Student: The target is a winged helix-turn-helix transcriptional regulator from Nocardioides, possibly just one domain: MIKVQNISLDPDTRRAWKGQDEVALSRKEFDLVHALITRAGDIVTRDELMRDVWHTSFWTSSKTIDVHLGWVRRKLGDDSRRPHLITTIRGKGLRFEKSEPAA

The starting binder is a nanobody, numbered sequentially along its chain: QVQLQESGGGLVQAGGSLRLSCVASGRSLSDNIMVWFRQAPGKERKFVAAIIGGDTEYAESVKGRFTISRDNAKNTVHLQMNSLKPEDTAVYYCHSLSDYSDDQYWGKGTQVTVSS

Predicted complex (target, then binder):
């Protein structure tokens, strides 16, 4: 069980929770969150995400990542305009925040 | 398993148009990422266009000329290629990435040749 903020993941069962409420993630959505949350506080590059989640090294699709990020944010209650869980670091990648950022 | 079959390639003069189709069999791919790649002789396979849910992405070299679309009822993805250039000459491959497994599928390709 991995827990950061109010998000919990169980990699063995591939189940996820927001607080006490279980959240249904697709396989790729789970893998995206898992790749980020295991490295919470660190920037994970888009190339790393394409390799780790989509298992490809010969192209990087920013749209693939951004579409899935949008779905994940909606399911986890993260605001895409002012996110508290997953921050886009322009030109570098994505970061799962260890704690809710200051308002 | 899933099989992908491309069609619609051929010989066309520069400035012309072609419409490629990729038909999937076995399983519905409406939730998959569908991608077109191309490979010119002696070159590496390169990204052309992708459709991800309701969004699209294009290589810079084809923006404004190519359009990817999906017909879920026919389990088919299309690539409309307009204003074709000799540089577009390649074998075009359809590729599928699942949201529900690590499965990936490639078609066998269709030749596009653009003469000047």
């Amino acid at each position: 069980m991995i827990k950061v903020q109010n998000i919990s993941l169980d990699p063995d069962t591939r189940r996820a929770w927001k607080g006490q409420d279980e959240v249904a993630l697709s396989r790729k959505e789970f893998d995206l969150v898992h790749a980020l949350i295991t490295r919470a506080g660190d920037i994970v590059t888009r190339d790393e995400l394409m390799r780790d989640v989509w298992h490809t090294s010969f192209w990087t699709s920013s749209k693939t990542i951004d579409v899935h990020l949008g779905w994940v944010r909606r399911k986890l209650g993260d605001d895409s305009r002012r996110p508290h869980l997953i921050t886009t670091i322009r030109g570098k990648g994505l970061r799962f925040e260890k704690s809710e950022p200051a308002a | 398993q899933v099989q992908l079959q491309e069609s619609g390639g051929g010989l066309v003069q520069a400035g012309g148009s072609l419409r490629l189709s990729c038909v999937a069999s076995g399983r519905s791919l409406s939730d998959n990422i569908m991608v077109w790649f191309r490979q010119a002789p002696g070159k590496e396979r390169k990204f052309v266009a992708a459709i991800i849910g309701g969004d699209t992405e294009y290589a810079e070299s084809v923006k404004g000329r190519f359009t990817i679309s999906r017909d879920n009822a026919k389990n088919t993805v299309h690539l409309q290629m307009n204003s074709l250039k000799p540089e577009d000459t390649a074998v075009y491959y359809c590729h599928s990435l699942s949201d529900y497994s690590d499965d990936q599928y490639w078609g066998k390709g269709t030749q596009v040749t653009v003469s000047s």

What is the site like?

Tutor: It spans helices and loops of the target: a basic patch at Arg27 and Lys28, the aromatic Trp54, His55, Phe58 and Trp59, and a stretch from Ser61 to His68. Structures and binding changes here are computed predictions, with no laboratory measurement behind them. Each variant is compared with the best design so far, the reference.

Student: What do Ser101Gly and Gln104Arg do in CDR3?

Tutor: They are predicted to weaken binding sharply. Ser101 has a backbone hydrogen bond with the target's Lys28, and Gln104 bonds to the backbone of its Trp54 and His55. The variant has no reliable pose, so its contacts cannot be read.

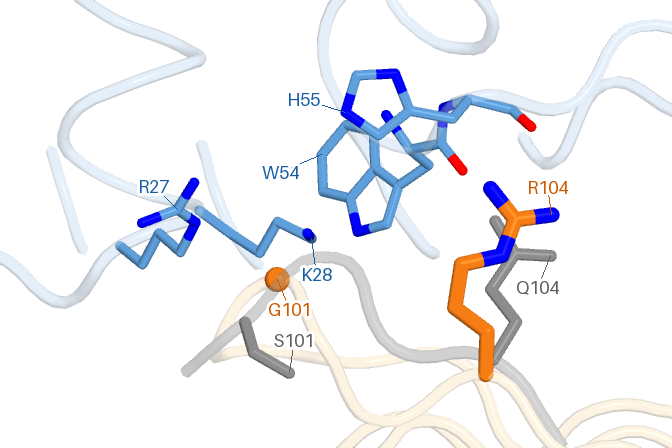
Ser101Gly and Gln104Arg overlaid on the reference pose near the target's Arg27, Lys28, Trp54 and His55, with old side chains gray, new ones orange and target residues blue. These views use one predicted model apiece and draw its polar contacts as dashes; the discussion ignores those that don't recur across predictions.

Student: And Glu57Arg in CDR2 with Asp102Ser in CDR3?

Tutor: This variant is a far poorer predicted binder, again without a dependable pose. Glu57 hydrogen-bonds to the target's Ser61 and lies against Lys63, while Asp102 forms salt bridges with Arg27 and Lys28. Both mutations remove an acid facing positive charge, which may explain it.

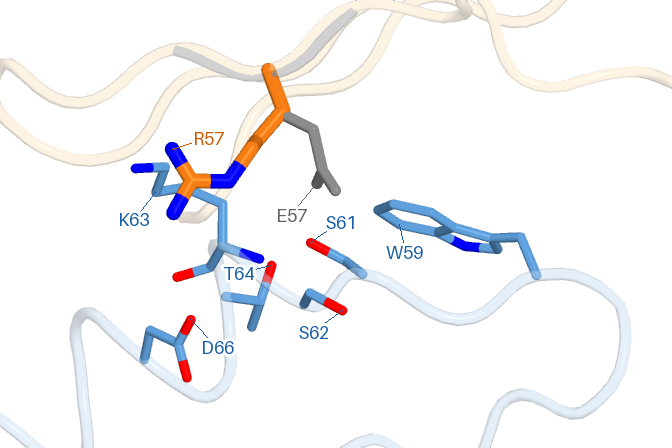
Glu57Arg overlaid on the reference pose near the target's Ser61 and Lys63.

Student: How about Asp55Gln in CDR2 with Ser98Met in CDR3?

Tutor: The pair is predicted to be neutral, and the reference stays. Gln55 rests against the target's Lys63 and Val67 as aspartate does, and Met98, like serine, only grazes Lys28. The binder's Asp99 gains a hydrogen bond to Ser26 but stops packing against His68.

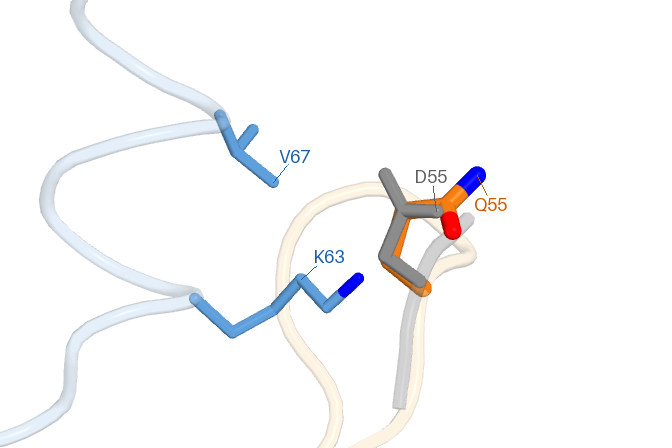
Asp55Gln beside the target's Lys63 and Val67.

Student: What about Asp55Val alone?

Tutor: That is predicted to strengthen binding, and it becomes the reference. Val55 gives up steady contact with the target's Lys63 but keeps Val67, a nonpolar neighbor that probably suits valine better than a polar side chain. The Asp99 bond to the target's Ser26 appears too, but the neutral variant also has it.

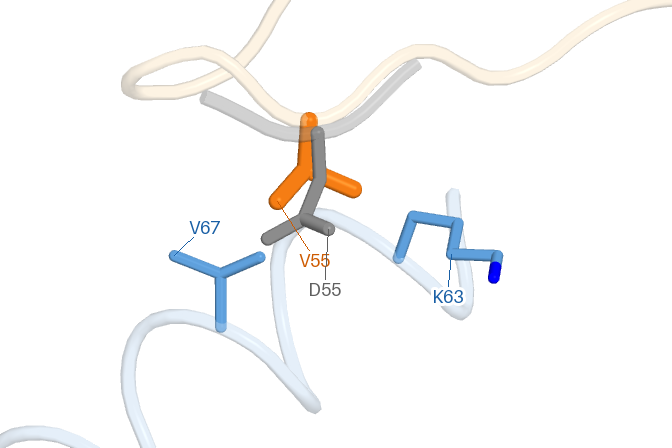
Asp55Val with the target's Lys63 and Val67.

Student: What happens with Asp99Glu and Tyr100Asn in CDR3?

Tutor: Together they are predicted to boost binding, and both are carried forward. The longer Glu99 keeps the hydrogen bonds to the target's Ser26, His68 and Lys28 backbone and now packs against Ser26, though it approaches the like-charged Glu29. Asn100 trades tyrosine's contact with Ser26 for a hydrogen bond to the Arg27 backbone. Either mutation could be responsible.

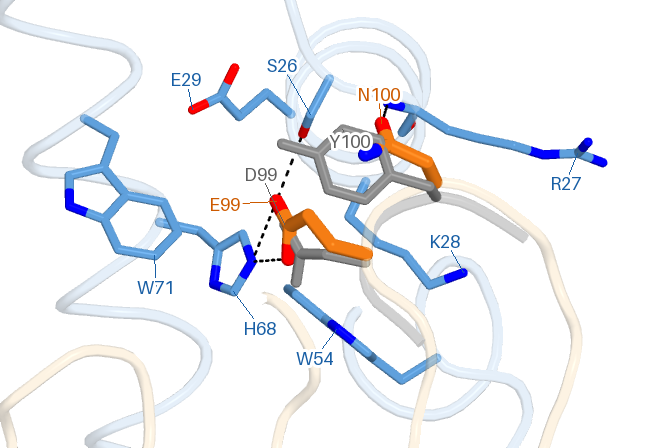
Asp99Glu and Tyr100Asn among the target's Ser26, Arg27, Lys28, Glu29 and His68.

Student: What does Glu57Gln do?

Tutor: It is predicted to be deleterious. Glutamine still hydrogen-bonds to the target's Ser61 and touches Lys63, but packs less against Ser61, and the binder's Ser98 loses a backbone bond with Lys28. The two side chains have nearly the same shape, so the negative charge seems to matter.

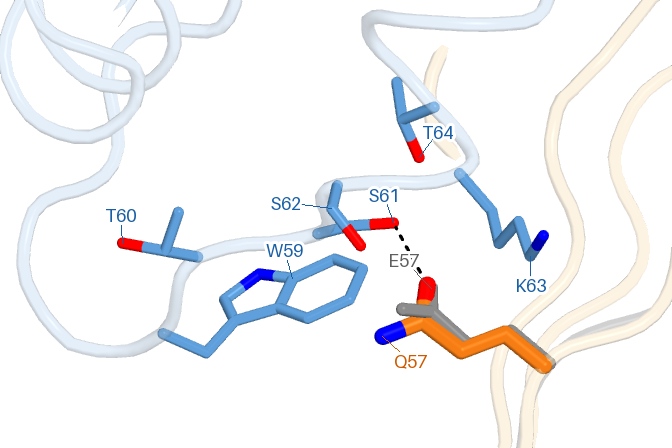
Glu57Gln near the target's Ser61 and Lys63.

Student: And Glu99Met with Asp102Tyr?

Tutor: By the model, that variant is much less likely to bind. Met99 loses glutamate's hydrogen bonds and lies against the target's Trp71 instead. Tyr102 still touches His55, but without aspartate's hydrogen bond to it or the salt bridges to Arg27 and Lys28. Nonpolar contact apparently cannot replace this polar network.

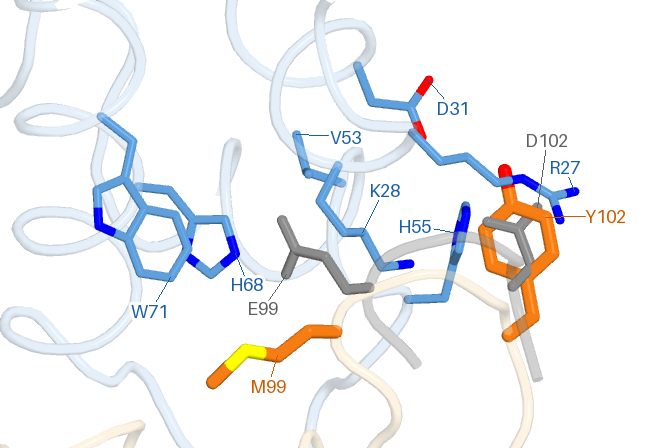
Glu99Met and Asp102Tyr with the target's Arg27, Lys28, His55, His68 and Trp71.

Student: How do Glu99Tyr and Ser101Arg fare?

Tutor: They are predicted to diminish binding greatly. Tyr99 keeps the backbone bond with the target's Lys28 and packs against His68 and Trp71, but the hydrogen bonds to Ser26 and His68 go. Arg101 loses serine's bond with Lys28 and brings positive charge to a basic patch, plausibly adding to the cost.

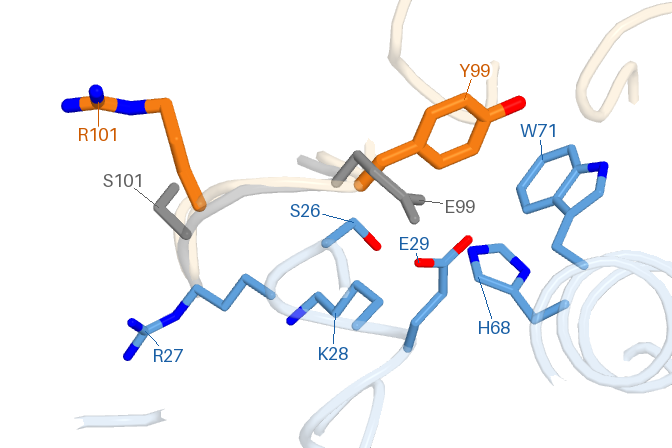
Glu99Tyr and Ser101Arg near the target's Ser26, Arg27, Lys28, His68 and Trp71.

Student: What about Ile52Ser and Thr56Gln in CDR2?

Tutor: They are predicted to be strongly deleterious. Ile52 fits against the target's Lys63, Thr64 and Val67, whereas the small serine merely brushes His68 and Trp71. Position 56 hardly reaches Lys63 either way. I suspect the lost packing, though the mutations are not separated.

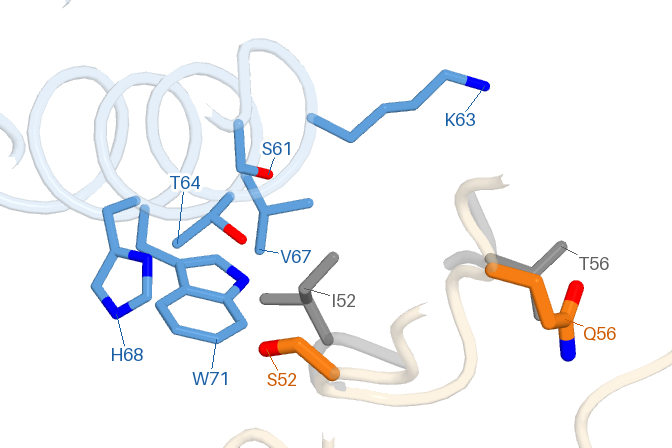
Ile52Ser and Thr56Gln beside the target's Lys63, Thr64 and Val67.

Student: And Asp102Thr by itself?

Tutor: It is a poorer predicted binder. Threonine scarcely meets the target's Arg27, Lys28 and His55, so the salt bridges and hydrogen bond disappear. Aspartate's attraction to that patch seems to outweigh its closeness to the target's acidic Asp31.

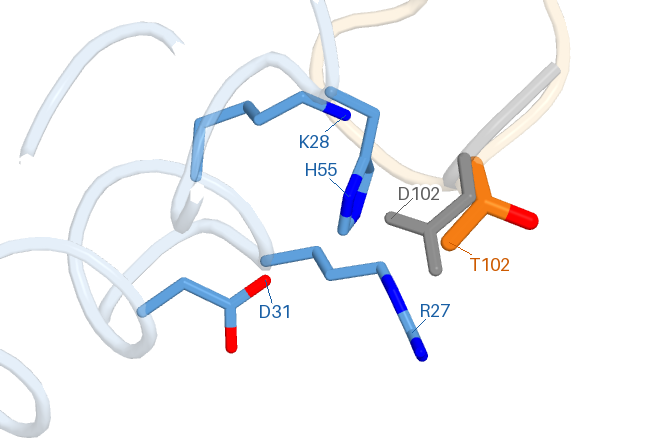
Asp102Thr with the target's Arg27, Lys28, Asp31 and His55.

Student: What comes of Ile52Leu with Glu99Gln?

Tutor: Predicted binding weakens drastically, and no trustworthy pose emerges. Leucine changes the branching against the target's Lys63, Thr64 and Val67, and glutamine removes the charge beside Lys28 and His68. Both are conservative mutations, and the contacts cannot say which matters.

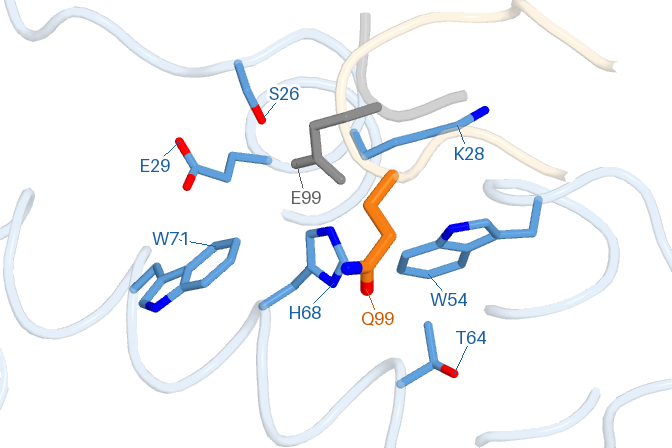
Glu99Gln near the target's Ser26, Lys28 and His68.

Student: What does Ser101Leu do alone?

Tutor: It makes the nanobody far less likely to bind, by the model, and leaves its placement uncertain. Serine's bond with the target's Lys28 involves backbone, so that contact alone doesn't explain it. Perhaps serine supports the loop's shape in a way leucine cannot.

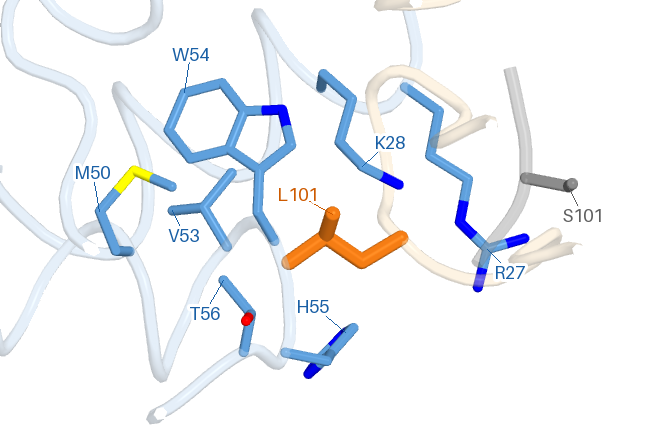
Ser101Leu overlaid on the reference pose near the target's Arg27, Lys28 and His55.

Student: How about Ala50Leu in CDR2?

Tutor: It is predicted to be neutral, so alanine stays. Both residues touch the target's Trp59. Nearby, the binder's Ile52 trades Lys63 and Thr64 for Trp71, and Glu57 gains a bond to the Lys63 backbone. The extra bulk seems to rearrange contacts without net benefit.

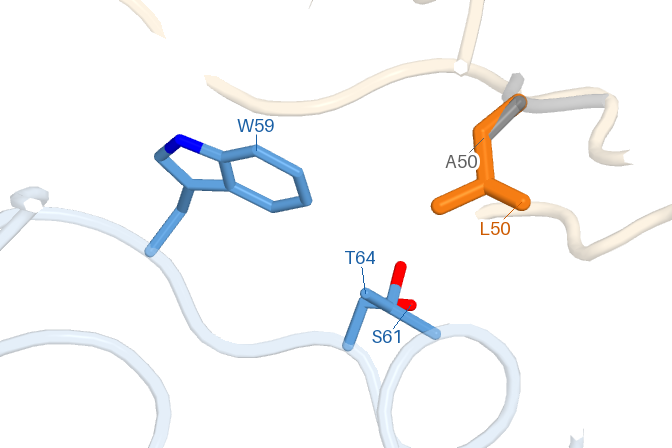
Ala50Leu beside the target's Trp59.

Student: And Glu99Tyr with Asn100Tyr?

Tutor: These are predicted to weaken binding severely. Tyr99 again lies against the target's His68 and Trp71 without the hydrogen bonds to Ser26 and His68. Tyr100, the starting residue, returns to Ser26 and gives up the bond to the Arg27 backbone. Aromatic packing again seems a poor exchange for polar contacts.

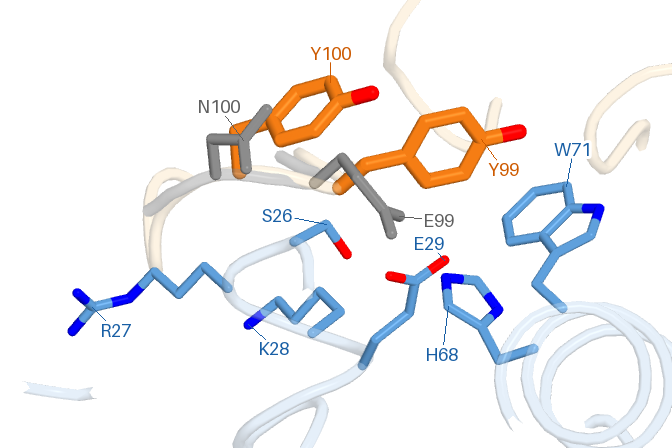
Glu99Tyr and Asn100Tyr with the target's Ser26, Arg27, His68 and Trp71.

Student: What do Ile33Ser and Val35Tyr do in CDR1?

Tutor: They are predicted to be beneficial, and both join the reference. Ser33 gives up isoleucine's contacts with the target's Trp54 and Thr64. Tyr35 keeps valine's contact with Trp59 and adds a hydrogen bond to Thr64. The binder's Leu97 now meets Trp54 and its Arg45 meets Phe58, while its Phe47 leaves Trp59. Serine may make room for tyrosine, but neither is assessed alone.

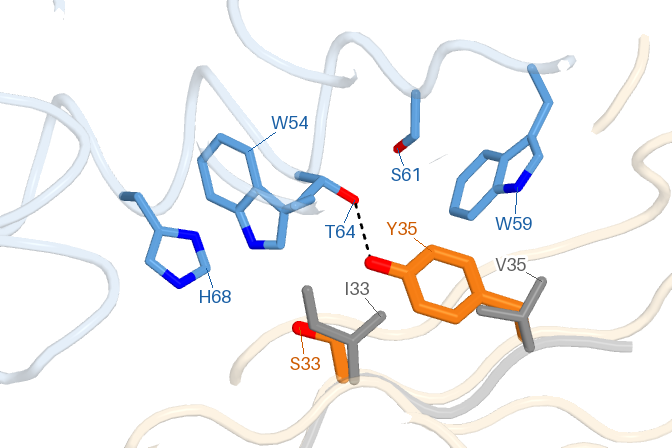
Ile33Ser and Val35Tyr near the target's Trp54, Trp59 and Thr64.

Student: What about Glu57His?

Tutor: It is a much poorer predicted binder. Glu57 now hydrogen-bonds to the target's Ser61 and the backbone of Ser62 and Lys63, while histidine only leans on Lys63. A carboxylate probably suits this spot at the start of a helix, where backbone amides lack partners.

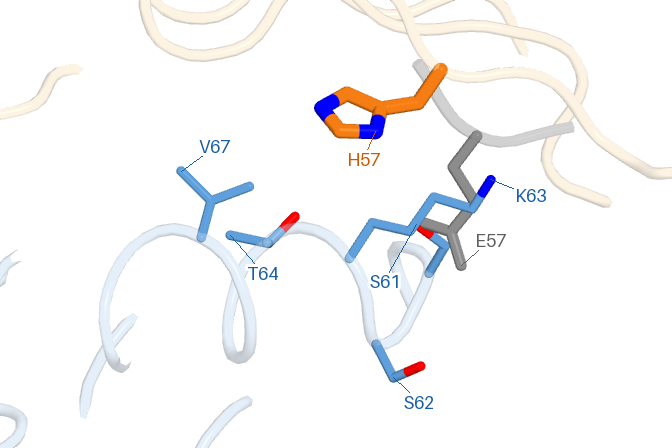
Glu57His with the target's Ser61, Ser62 and Lys63.

Student: And Glu99Leu?

Tutor: Leucine is predicted to diminish binding. It keeps the backbone bond with the target's Lys28 and still touches Ser26, but loses the hydrogen bonds to Ser26 and His68. This single mutation suggests that the carboxylate is useful despite the target's nearby Glu29.

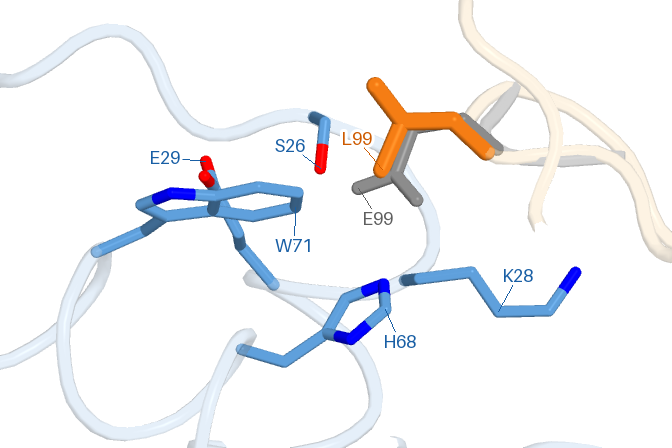
Glu99Leu among the target's Ser26, Lys28, Glu29 and His68.

Student: How do Tyr35Ser and Ser101Asn fare?

Tutor: The pair is predicted to be highly deleterious. Ser35 holds neither the target's Trp59 nor Thr64. Asn101 keeps the backbone bond with Lys28, but the binder's Ser98 and Asn100 lose their bonds with Lys28 and Arg27. Both mutations may contribute.

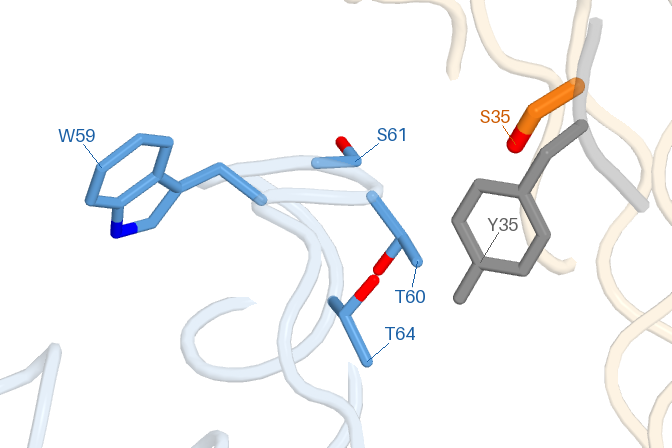
Tyr35Ser beside the target's Trp59 and Thr64.

Student: What does Glu57Arg do on its own?

Tutor: It is predicted to weaken binding greatly. Arginine touches the target's Lys63 but loses glutamate's hydrogen bonds, and the binder's Tyr35 and Ile52 slip from Trp59 and from Lys63 and Thor64's side of the site, respectively. Positive charge beside a lysine is probably unfavorable, consistent with glutamate outdoing glutamine and histidine.

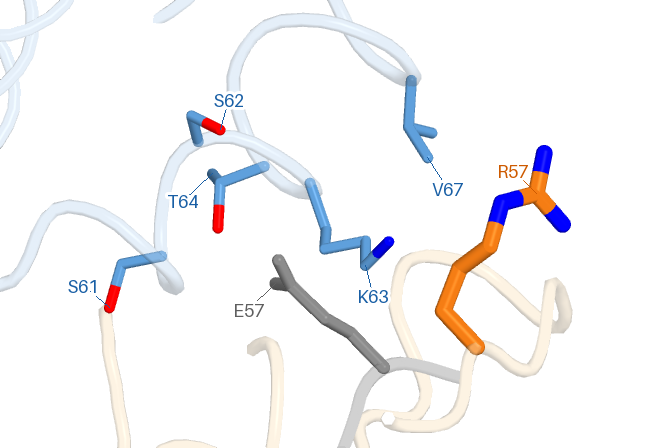
Glu57Arg near the target's Ser61, Ser62 and Lys63.

Student: Which design is best overall?

Tutor: The one carrying Ile33Ser, Val35Tyr, Asp55Val, Asp99Glu and Tyr100Asn. It is a far better predicted binder than the start, with a confidently modelled interface.

Its sequence is: QVQLQESGGGLVQAGGSLRLSCVASGRSLSDNSMYWFRQAPGKERKFVAAIIGGVTEYAESVKGRFTISRDNAKNTVHLQMNSLKPEDTAVYYCHSLSENSDDQYWGKGTQVTVSS

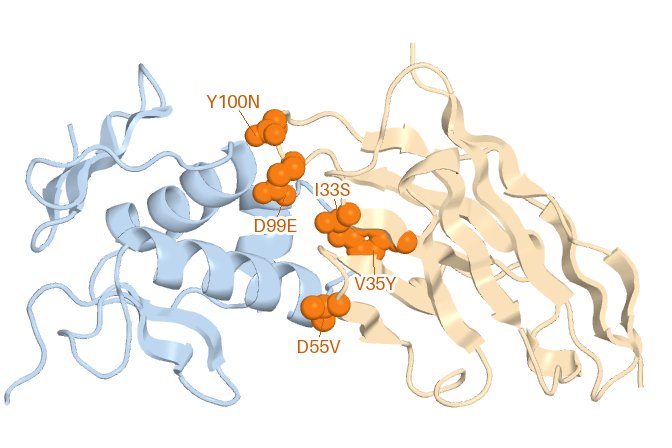
The final complex, with the target pale blue, the binder pale orange and side chains that differ from the start as orange spheres.

Student: So what does this target want from a binder?

Tutor: The predictions favor well-placed acids: Glu57 against the target's Ser61 to Lys63, Glu99 between its Ser26, Lys28 and His68, and Asp102 against its Arg27, Lys28 and His55. Each has a single mutation supporting its role. Serine is favored at binder position 101, and Asn100, introduced with Glu99, bonds to the target's backbone.

They also favor nonpolar contact beside those anchors. Val55 and Ile52 cover the target's Val67, and Tyr35, paired with Ser33, lies on its Trp59 and bonds to Thr64. The binder's Phe37, Arg45, Leu97 and Trp106 cover the target's aromatic residues, though no variant probes them. Binder position 50 tolerates alanine or leucine.

The predictions argue against removing the three acids, reversing the charge at binder position 57, or putting bulk at 101. Shrinking the binder's Tyr35 or Ile52 also looks unfavorable, though that evidence comes only from paired mutations.